# Shaping a nanobody against RaiA

The surface we are looking at is mostly a stretch of β-strands and an adjoining loop, where hydrophobic side chains lie among charged and polar ones. It belongs to the ribosome-associated translation inhibitor RaiA from Lentisphaerota, and our binder is a nanobody. The structures and the changes in binding all come from a computer model judging predicted interfaces, and none is measured.

Here is the target: MDIIVSARHFDLSEALKVQAENAAHAALDDLTLKISSVRVVLDIQKNVHKADVVVAIKNNLVSASAETVGDMNKSIVDALDKAGVQARKYLEKKQDHRDRDSIKEDAPAAE

And here is the starting nanobody: QVQLVESGGGLVQPGRSLRLSCAASGYTISTALMAWYRQAPGKQRELVASIQDEGFLVYADSVKGRFTISRDNGKNTVYLQMNSLKPEDTAVYYCNVNLEDYWGQGTQVTVSS

A model of the two together, with the target as the first chain:
Amino acid sequence: MDIIVSARHFDLSEALKVQAENAAHAALDDLTLKISSVRVVLDIQKNVHKADVVVAIKNNLVSASAETVGDMNKSIVDALDKAGVQARKYLEKKQDHRDRDSIKEDAPAAE
Amino acid sequence: QVQLVESGGGLVQPGRSLRLSCAASGYTISTALMAWYRQAPGKQRELVASIQDEGFLVYADSVKGRFTISRDNGKNTVYLQMNSLKPEDTAVYYCNVNLEDYWGQGTQVTVSS
Repeated sequence: MDIIVSARHFDLSEALKVQAENAAHAALDDLTLKISSVRVVLDIQKNVHKADVVVAIKNNLVSASAETVGDMNKSIVDALDKAGVQARKYLEKKQDHRDRDSIKEDAPAAE
Repeated sequence: QVQLVESGGGLVQPGRSLRLSCAASGYTISTALMAWYRQAPGKQRELVASIQDEGFLVYADSVKGRFTISRDNGKNTVYLQMNSLKPEDTAVYYCNVNLEDYWGQGTQVTVSS
């Protein structure tokens, strides 16, 4: 599982990169044989600390984000937990699903 | 308000190349997660390639080394360069932004002798 951490609008410190990598392992390690890569993009604008996460799982992508006021670690953890939920839902659908021809469904939704 | 228009598909012989284009309007794609998916008749839509910025590129195993995703932010357009095409690449190809459940008509690619 490759973890790629980057930052927008600020310089990414090594400490924050390690925190994001550790959070990714904590959230996703039980899926690591199925996950090829994880992208974590961190952004700070004023007091809003945002984490955007994309997980490449099998031949699909799931994504999630979270924001806090001044608590980047919580934003990271929350975004990765949401991404983990979406990844598990995707895998459960693949395990027992037939082809679906419906295109109008809701996005595989939040939570 | 987002419109994604796929183009560049066609009928080609195995081993040939095509370049697909996805022109976006109503949305600036420069920082978005852009993806190409494809769907063959009777099969589920599957990811082909994705790009979020120059540092995050994902390809399906079946297309690695043959397909290249790229983005031109000045034209607000995403491309899929498809080389060494095979019959199993036959599908309707769809462009997608930020994994949203929004799909256009796509562009048909048929690889057949």

Numbering runs sequentially along each chain, with no antibody scheme. At the outset, the binder's Leu33, Leu47, Phe56, Val58 and Leu99 cover a hydrophobic patch around the target's Val54, Ala56 and Leu61. Beside it, binder Asp53 forms a salt bridge with target Arg39, and binder Thr31 rests against target Arg8.

Every mutation is in the binder. Each round starts from the best design so far, the incumbent, and is compared with it.

## Round 1: F56L and D101E

F56L with D101E comes out behind in the prediction. In the incumbent, Phe56 in CDR2 lies against the target's Ile4, Arg39 and Val54, while Asp101 in CDR3 has no lasting contact. The variant cannot be placed reliably, so we have no new contacts to read. Losing the broad aromatic face is a plausible cost.

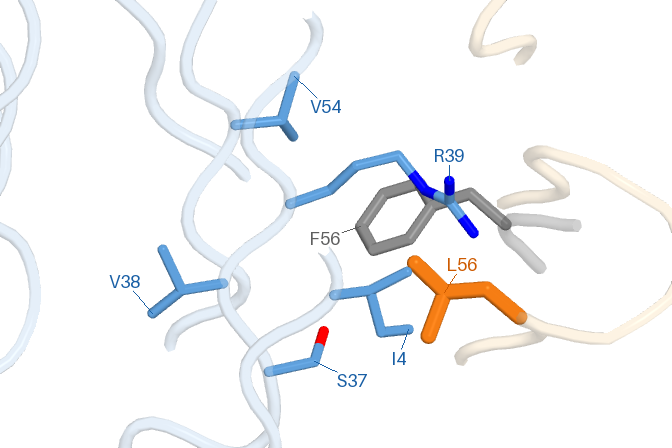
F56L near target Ile4, Arg39 and Val54, with the old side chain gray, the new one orange and target residues blue, as in all the close-ups. Dashes in these pictures mark polar contacts in a single prediction; the description keeps to bonds found in a majority of the models.

## Round 2: D53F and G55A

Together, D53F and G55A are predicted to be damaging. Phenylalanine cannot make the salt bridge that Asp53 forms with target Arg39, and alanine adds a methyl group where Gly55 only grazes target Ile4 and Arg39. No dependable binding arrangement emerges. I suspect the lost charge pairing, though these CDR2 mutations are not tested separately.

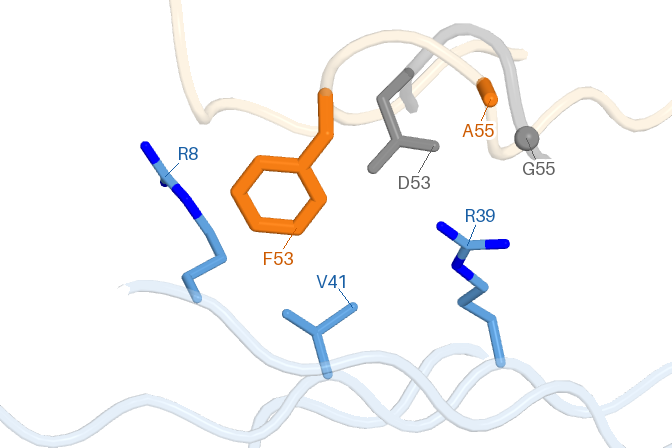
D53F and G55A beside target Arg8, Arg39 and Val41.

## Round 3: L33I and G55R

The prediction puts L33I with G55R behind the incumbent. Leu33 in CDR1 sits on target Val54 and Leu61, and isoleucine moves its branch closer to the backbone. Arginine at 55 brings positive charge near target Arg39. Either poor fit or repulsion could matter, but the model leaves the complex uncertain.

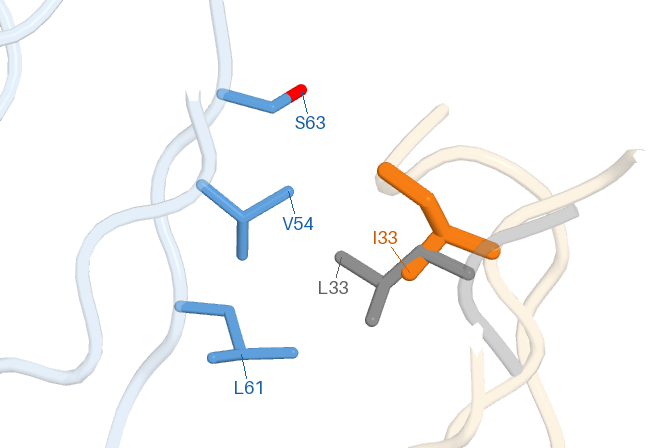
L33I with target Val54, Leu61 and Ser63.

## Round 4: L33I and L99I

L33I paired with L99I also comes out behind in the prediction. Leu99 in CDR3 lies along target Leu61, Val62 and Ser63, next to the patch under Leu33. Both mutations preserve size and hydrophobicity, yet the model finds no convincing placement. That suggests side-chain shape matters at one or both positions.

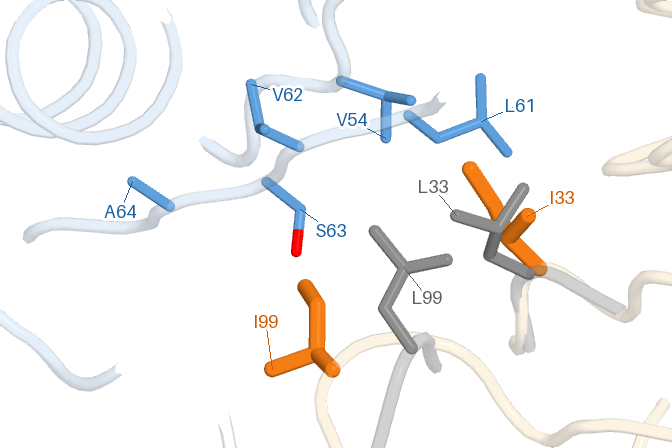
L99I and L33I, laid onto the earlier design's pose, near target Val54, Leu61, Val62 and Ser63.

## Round 5: Q52L and N98P

With Q52L and N98P, the design comes out far ahead in the prediction. Gln52 in CDR2 only skims target Arg39 and Val54, whereas Leu52 settles against Arg39, whose long hydrocarbon stem can suit a nonpolar neighbor. Asn98 in CDR3 hardly reaches target Ser63, whereas Pro98 presses on target Leu61 and may stiffen the loop.

The binder also shifts. Its Thr31 trades packing for a backbone hydrogen bond to target Arg8, its Leu99 leaves target Leu61 and picks up Asp52 and Ala64, and its Val58 loses target Ala56. Replacing loosely engaged polar groups with nonpolar packing probably helps, but the credit is shared. Both mutations enter the incumbent.

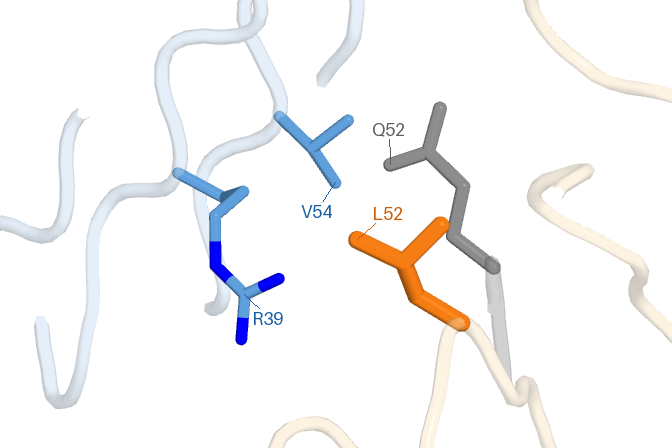
Q52L next to target Arg39 and Val54.

## Round 6: D53E and L99Y

The combination of D53E and L99Y is predicted to be severely damaging. Glutamate lengthens the binder's acidic partner for target Arg39. Tyrosine puts a large ring where Leu99 fits against target Asp52, Ser63 and Ala64. Crowding there is one possibility, although there is no trustworthy structure to check.

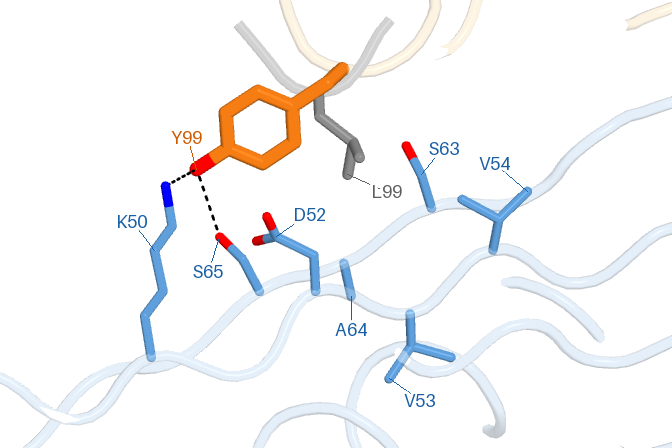
L99Y among target Lys50, Asp52, Val54, Ser63 and Ala64.

## Round 7: D53E and E100D

D53E with E100D falls behind in the prediction. Glu53 keeps the salt bridge to target Arg39, packs against it, and reaches target Arg8 as well. In CDR3, however, Glu100 has a salt bridge to target Lys50, and the shorter Asp100 holds no steady contact. That loss may outweigh the gain, or the longer Glu53 may carry a cost of its own.

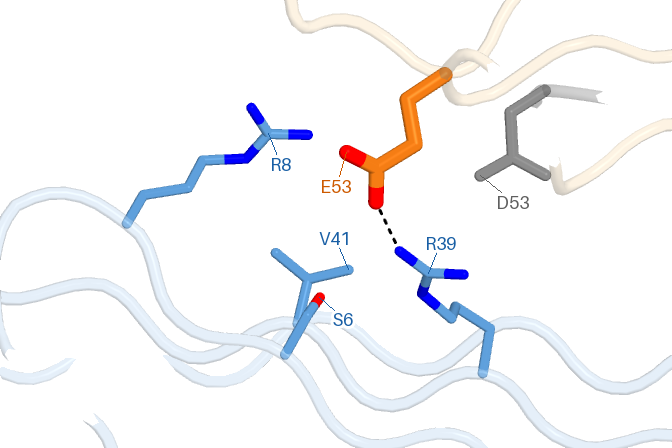
D53E with target Arg8, Arg39 and Val41.

## Round 8: T31V and P98V

T31V and P98V leave the design far behind in the prediction, with its position on the target unresolved. Thr31 in CDR1 bonds to target Arg8 through the backbone, which valine could in principle also do. Pro98 lies on target Leu61, and valine keeps its hydrophobicity but lacks its constraining ring. A looser CDR3 or the missing threonine hydroxyl could be responsible.

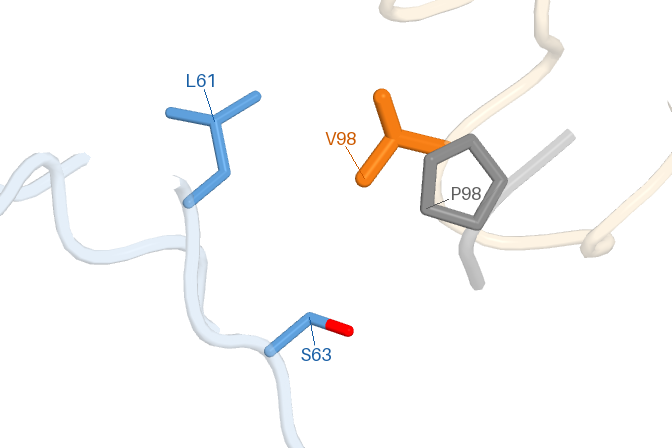
P98V beside target Leu61 and Ser63.

## Round 9: L33N and F56M

Heavy damage is predicted for L33N with F56M. Asparagine puts a polar amide where Leu33 covers target Val54 and Leu61. Methionine replaces a ring that now spans target Arg39, Val54, Ala56 and Leu61 with a flexible chain. The model offers no credible complex, perhaps because both mutations weaken the cover over the same patch.

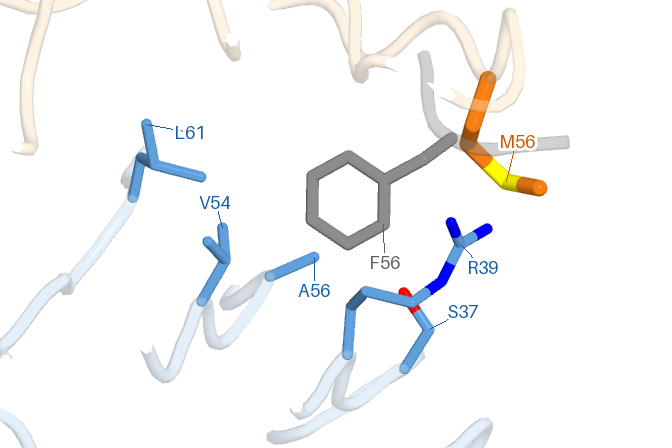
F56M, laid onto the earlier design's pose, near target Arg39, Val54, Ala56 and Leu61.

## Round 10: L33F and L52V

L33F with L52V comes out well behind in the prediction, by a large margin. Phe33 keeps target Val54 and exchanges Leu61 for Val41, while the smaller Val52 still touches target Arg39. As the binder moves, its framework Tyr37 gains hydrogen bonds to target Asn60 and the backbone of Leu61. Its Phe56 loses target Val54, and its Asp61 loses a backbone hydrogen bond to target Asn59. These mixed changes do not readily explain so large a drop.

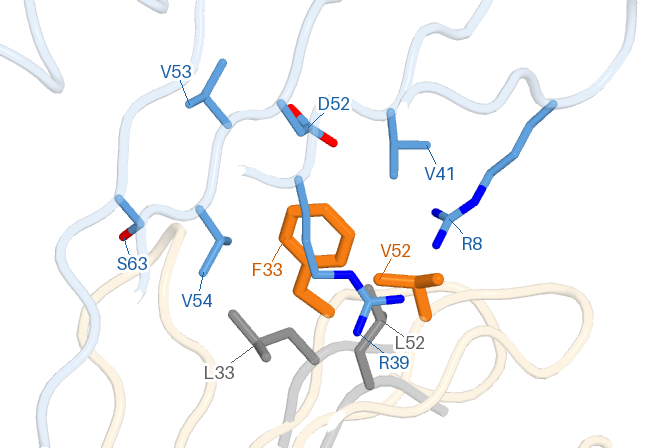
L33F and L52V with target Arg8, Arg39, Val41 and Val54.

## Round 11: T31E and L33F

T31E with L33F is predicted to be advantageous. Glu31 keeps the backbone hydrogen bond to target Arg8 and adds a salt bridge to it. Phe33 gives up target Leu61 and spreads across Arg39, Val41 and Val54. The binder shifts, and again its Tyr37 bonds to target Asn60 and Leu61. The backbone hydrogen bond to target Asn59 passes from binder Asp61 to Leu47.

Compare this with the previous round: the same phenylalanine fares very differently with Glu31 and Leu52 than with Thr31 and Val52. Its value seems to depend on its company. We carry both mutations forward.

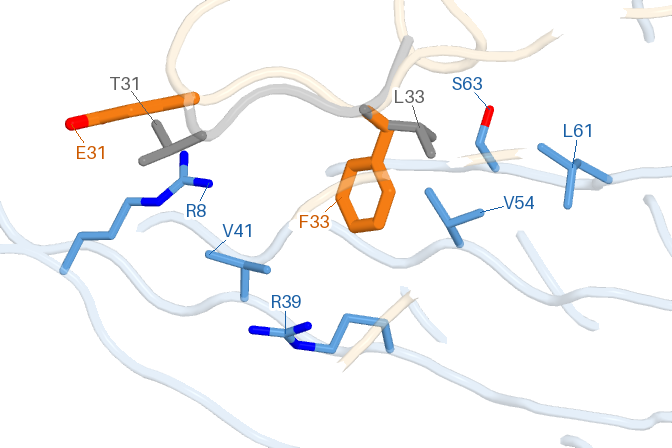
L33F and T31E with target Arg8, Arg39, Val41 and Val54.

## Round 12: V58S and D101A

The model predicts that V58S with D101A is strongly damaging. Val58 in CDR2 is back against target Ala56 in the incumbent, and serine would make that spot smaller and polar. Asp101 now sits close to target Glu111, so alanine removes a meeting of like charges. The variant has no reliable placement, and any relief evidently fails to rescue it.

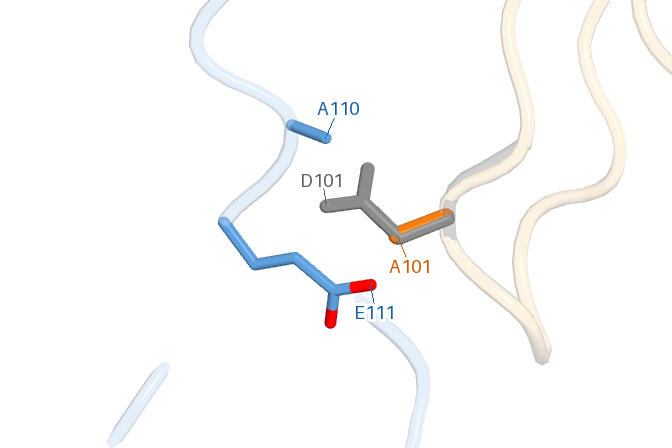
D101A, laid onto the earlier design's pose, near target Ala110 and Glu111.

## Round 13: E31T and D101G

E31T with D101G lands far behind in the prediction. Threonine gives up the charge that pairs Glu31 with target Arg8. Glycine removes the acid near target Glu111 but may also loosen CDR3. With the complex poorly defined, we cannot separate those effects.

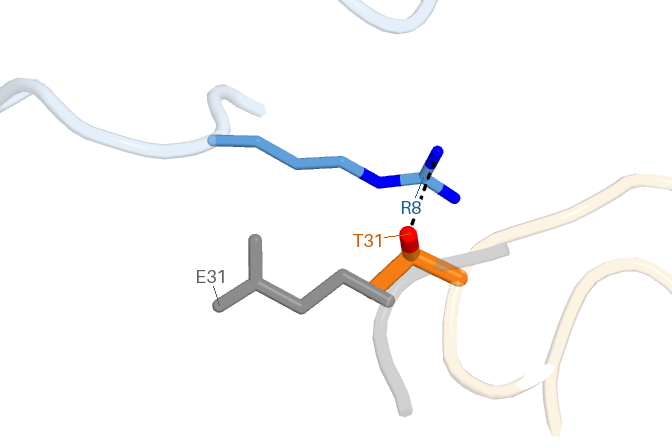
E31T beside target Arg8.

## Round 14: E31S and F33L

E31S with F33L is predicted to be damaging. Ser31 retains the backbone hydrogen bond to target Arg8 without the salt bridge, and Leu33 returns to target Val54 and Leu61, leaving Arg39 and Val41.

The binder shifts, losing the hydrogen bonds from its Tyr37 and Leu47. In exchange, its Phe56 reaches target Leu61, and its Asp61 engages target Lys58 and Asn59. Apparently that is a poorer trade, which supports keeping Glu31 and Phe33 together.

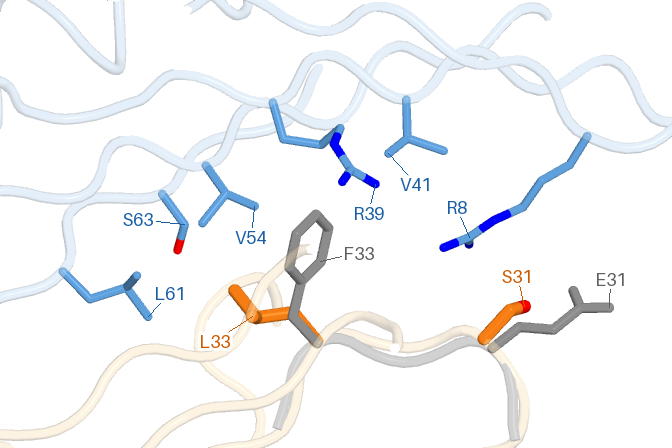
F33L and E31S with target Arg8, Arg39, Val41, Val54 and Leu61.

## Round 15: L52P and G55L

For L52P with G55L, the prediction is severe damage. Proline replaces the leucine lying on target Arg39 and restricts the CDR2 backbone. Leucine adds bulk where Gly55 just brushes target Ile4 and Arg39. A distorted loop is a reasonable guess, but the model gives no firm structure to confirm it.

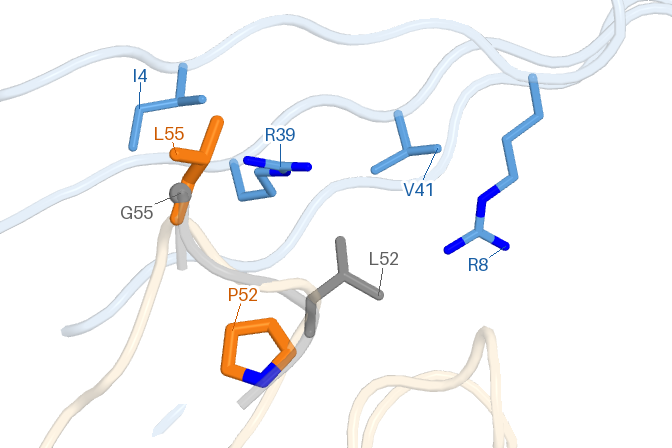
L52P and G55L near target Ile4, Arg8, Arg39 and Val41.

## Round 16: F56Y and D101I

F56Y with D101I comes out far behind in the prediction, and how it would dock is unclear. Tyrosine adds a hydroxyl to the ring resting on target Arg39 and Val54, and isoleucine puts a branched, greasy group near target Glu111. Position 56 may need phenylalanine's particular fit, though each replacement there arrives with a second mutation.

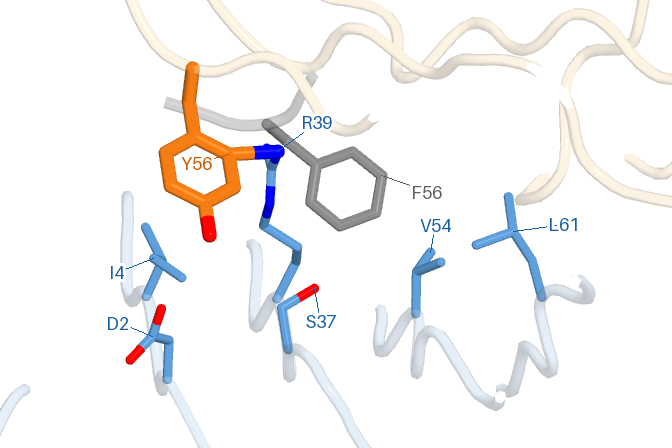
F56Y among target Ile4, Ser37, Arg39, Val54 and Leu61.

## Round 17: G55D and D101S

G55D with D101S comes out ahead in the prediction. Asp55, like the glycine before it, makes only glancing contact with target Ile4 and Arg39. Ser101 has no lasting contact, so the like-charge encounter with target Glu111 disappears.

Less repulsion may help, as may extra negative charge near the arginine. Yet alanine, glycine and isoleucine also remove the charge at 101, and their variants lose, so their partner mutations or serine's small polar side chain must also be considered. The contacts do not settle it. Both mutations are kept.

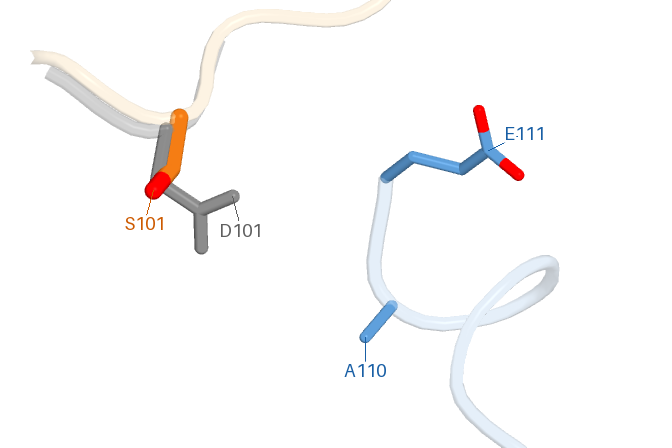
D101S near target Ala110 and Glu111.

## What this target wants from a binder

That incumbent is our best design overall. It carries T31E, L33F, Q52L, G55D, N98P and D101S, has a confidently modelled interface, and comes out far ahead of the start in the prediction.

Here is its sequence: QVQLVESGGGLVQPGRSLRLSCAASGYTISEAFMAWYRQAPGKQRELVASILDEDFLVYADSVKGRFTISRDNGKNTVYLQMNSLKPEDTAVYYCNVPLESYWGQGTQVTVSS

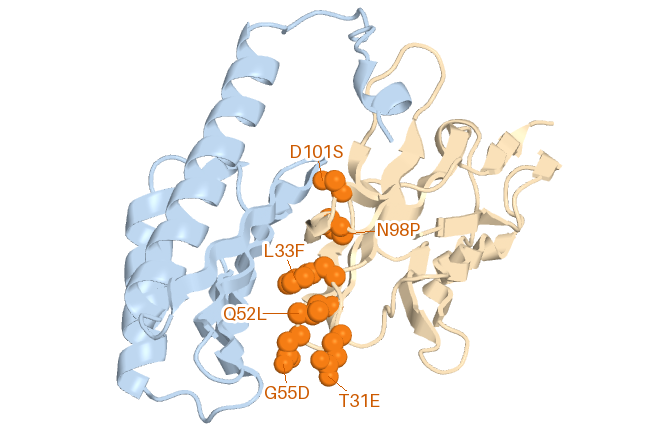
The final complex, with the target pale blue, the binder pale orange and side chains that differ from the start as orange spheres.

The predictions favor acidic partners for the target's arginines, with binder Glu31 at Arg8 and Asp53 at Arg39. They also favor nonpolar packing around that second arginine. The binder's Leu52 lies against it, its Phe33 and Phe56 link it to target Val54, and its Val58 covers target Ala56.

In CDR3, they favor Pro98, which rests on target Leu61 and makes a backbone hydrogen bond to Ser63, and Leu99, which lies across target Asp52, Val54 and Ser63. The framework takes part too: binder Tyr37 and Leu47 hold the target from Asn59 to Leu61, while binder Gln44 and Arg45 reach target Lys94 and Pro108. At the margins, the preferred pair is Asp55 with the small, neutral Ser101.

The predictions discourage removing the acids that face the arginines, putting polar groups at binder positions 33 or 58, shortening Leu52 or Glu100, and replacing Phe56, Pro98 or Leu99, even with similar residues. Because every round changes a pair of residues, these are preferences for combinations, and whether any of these designs really binds remains unknown.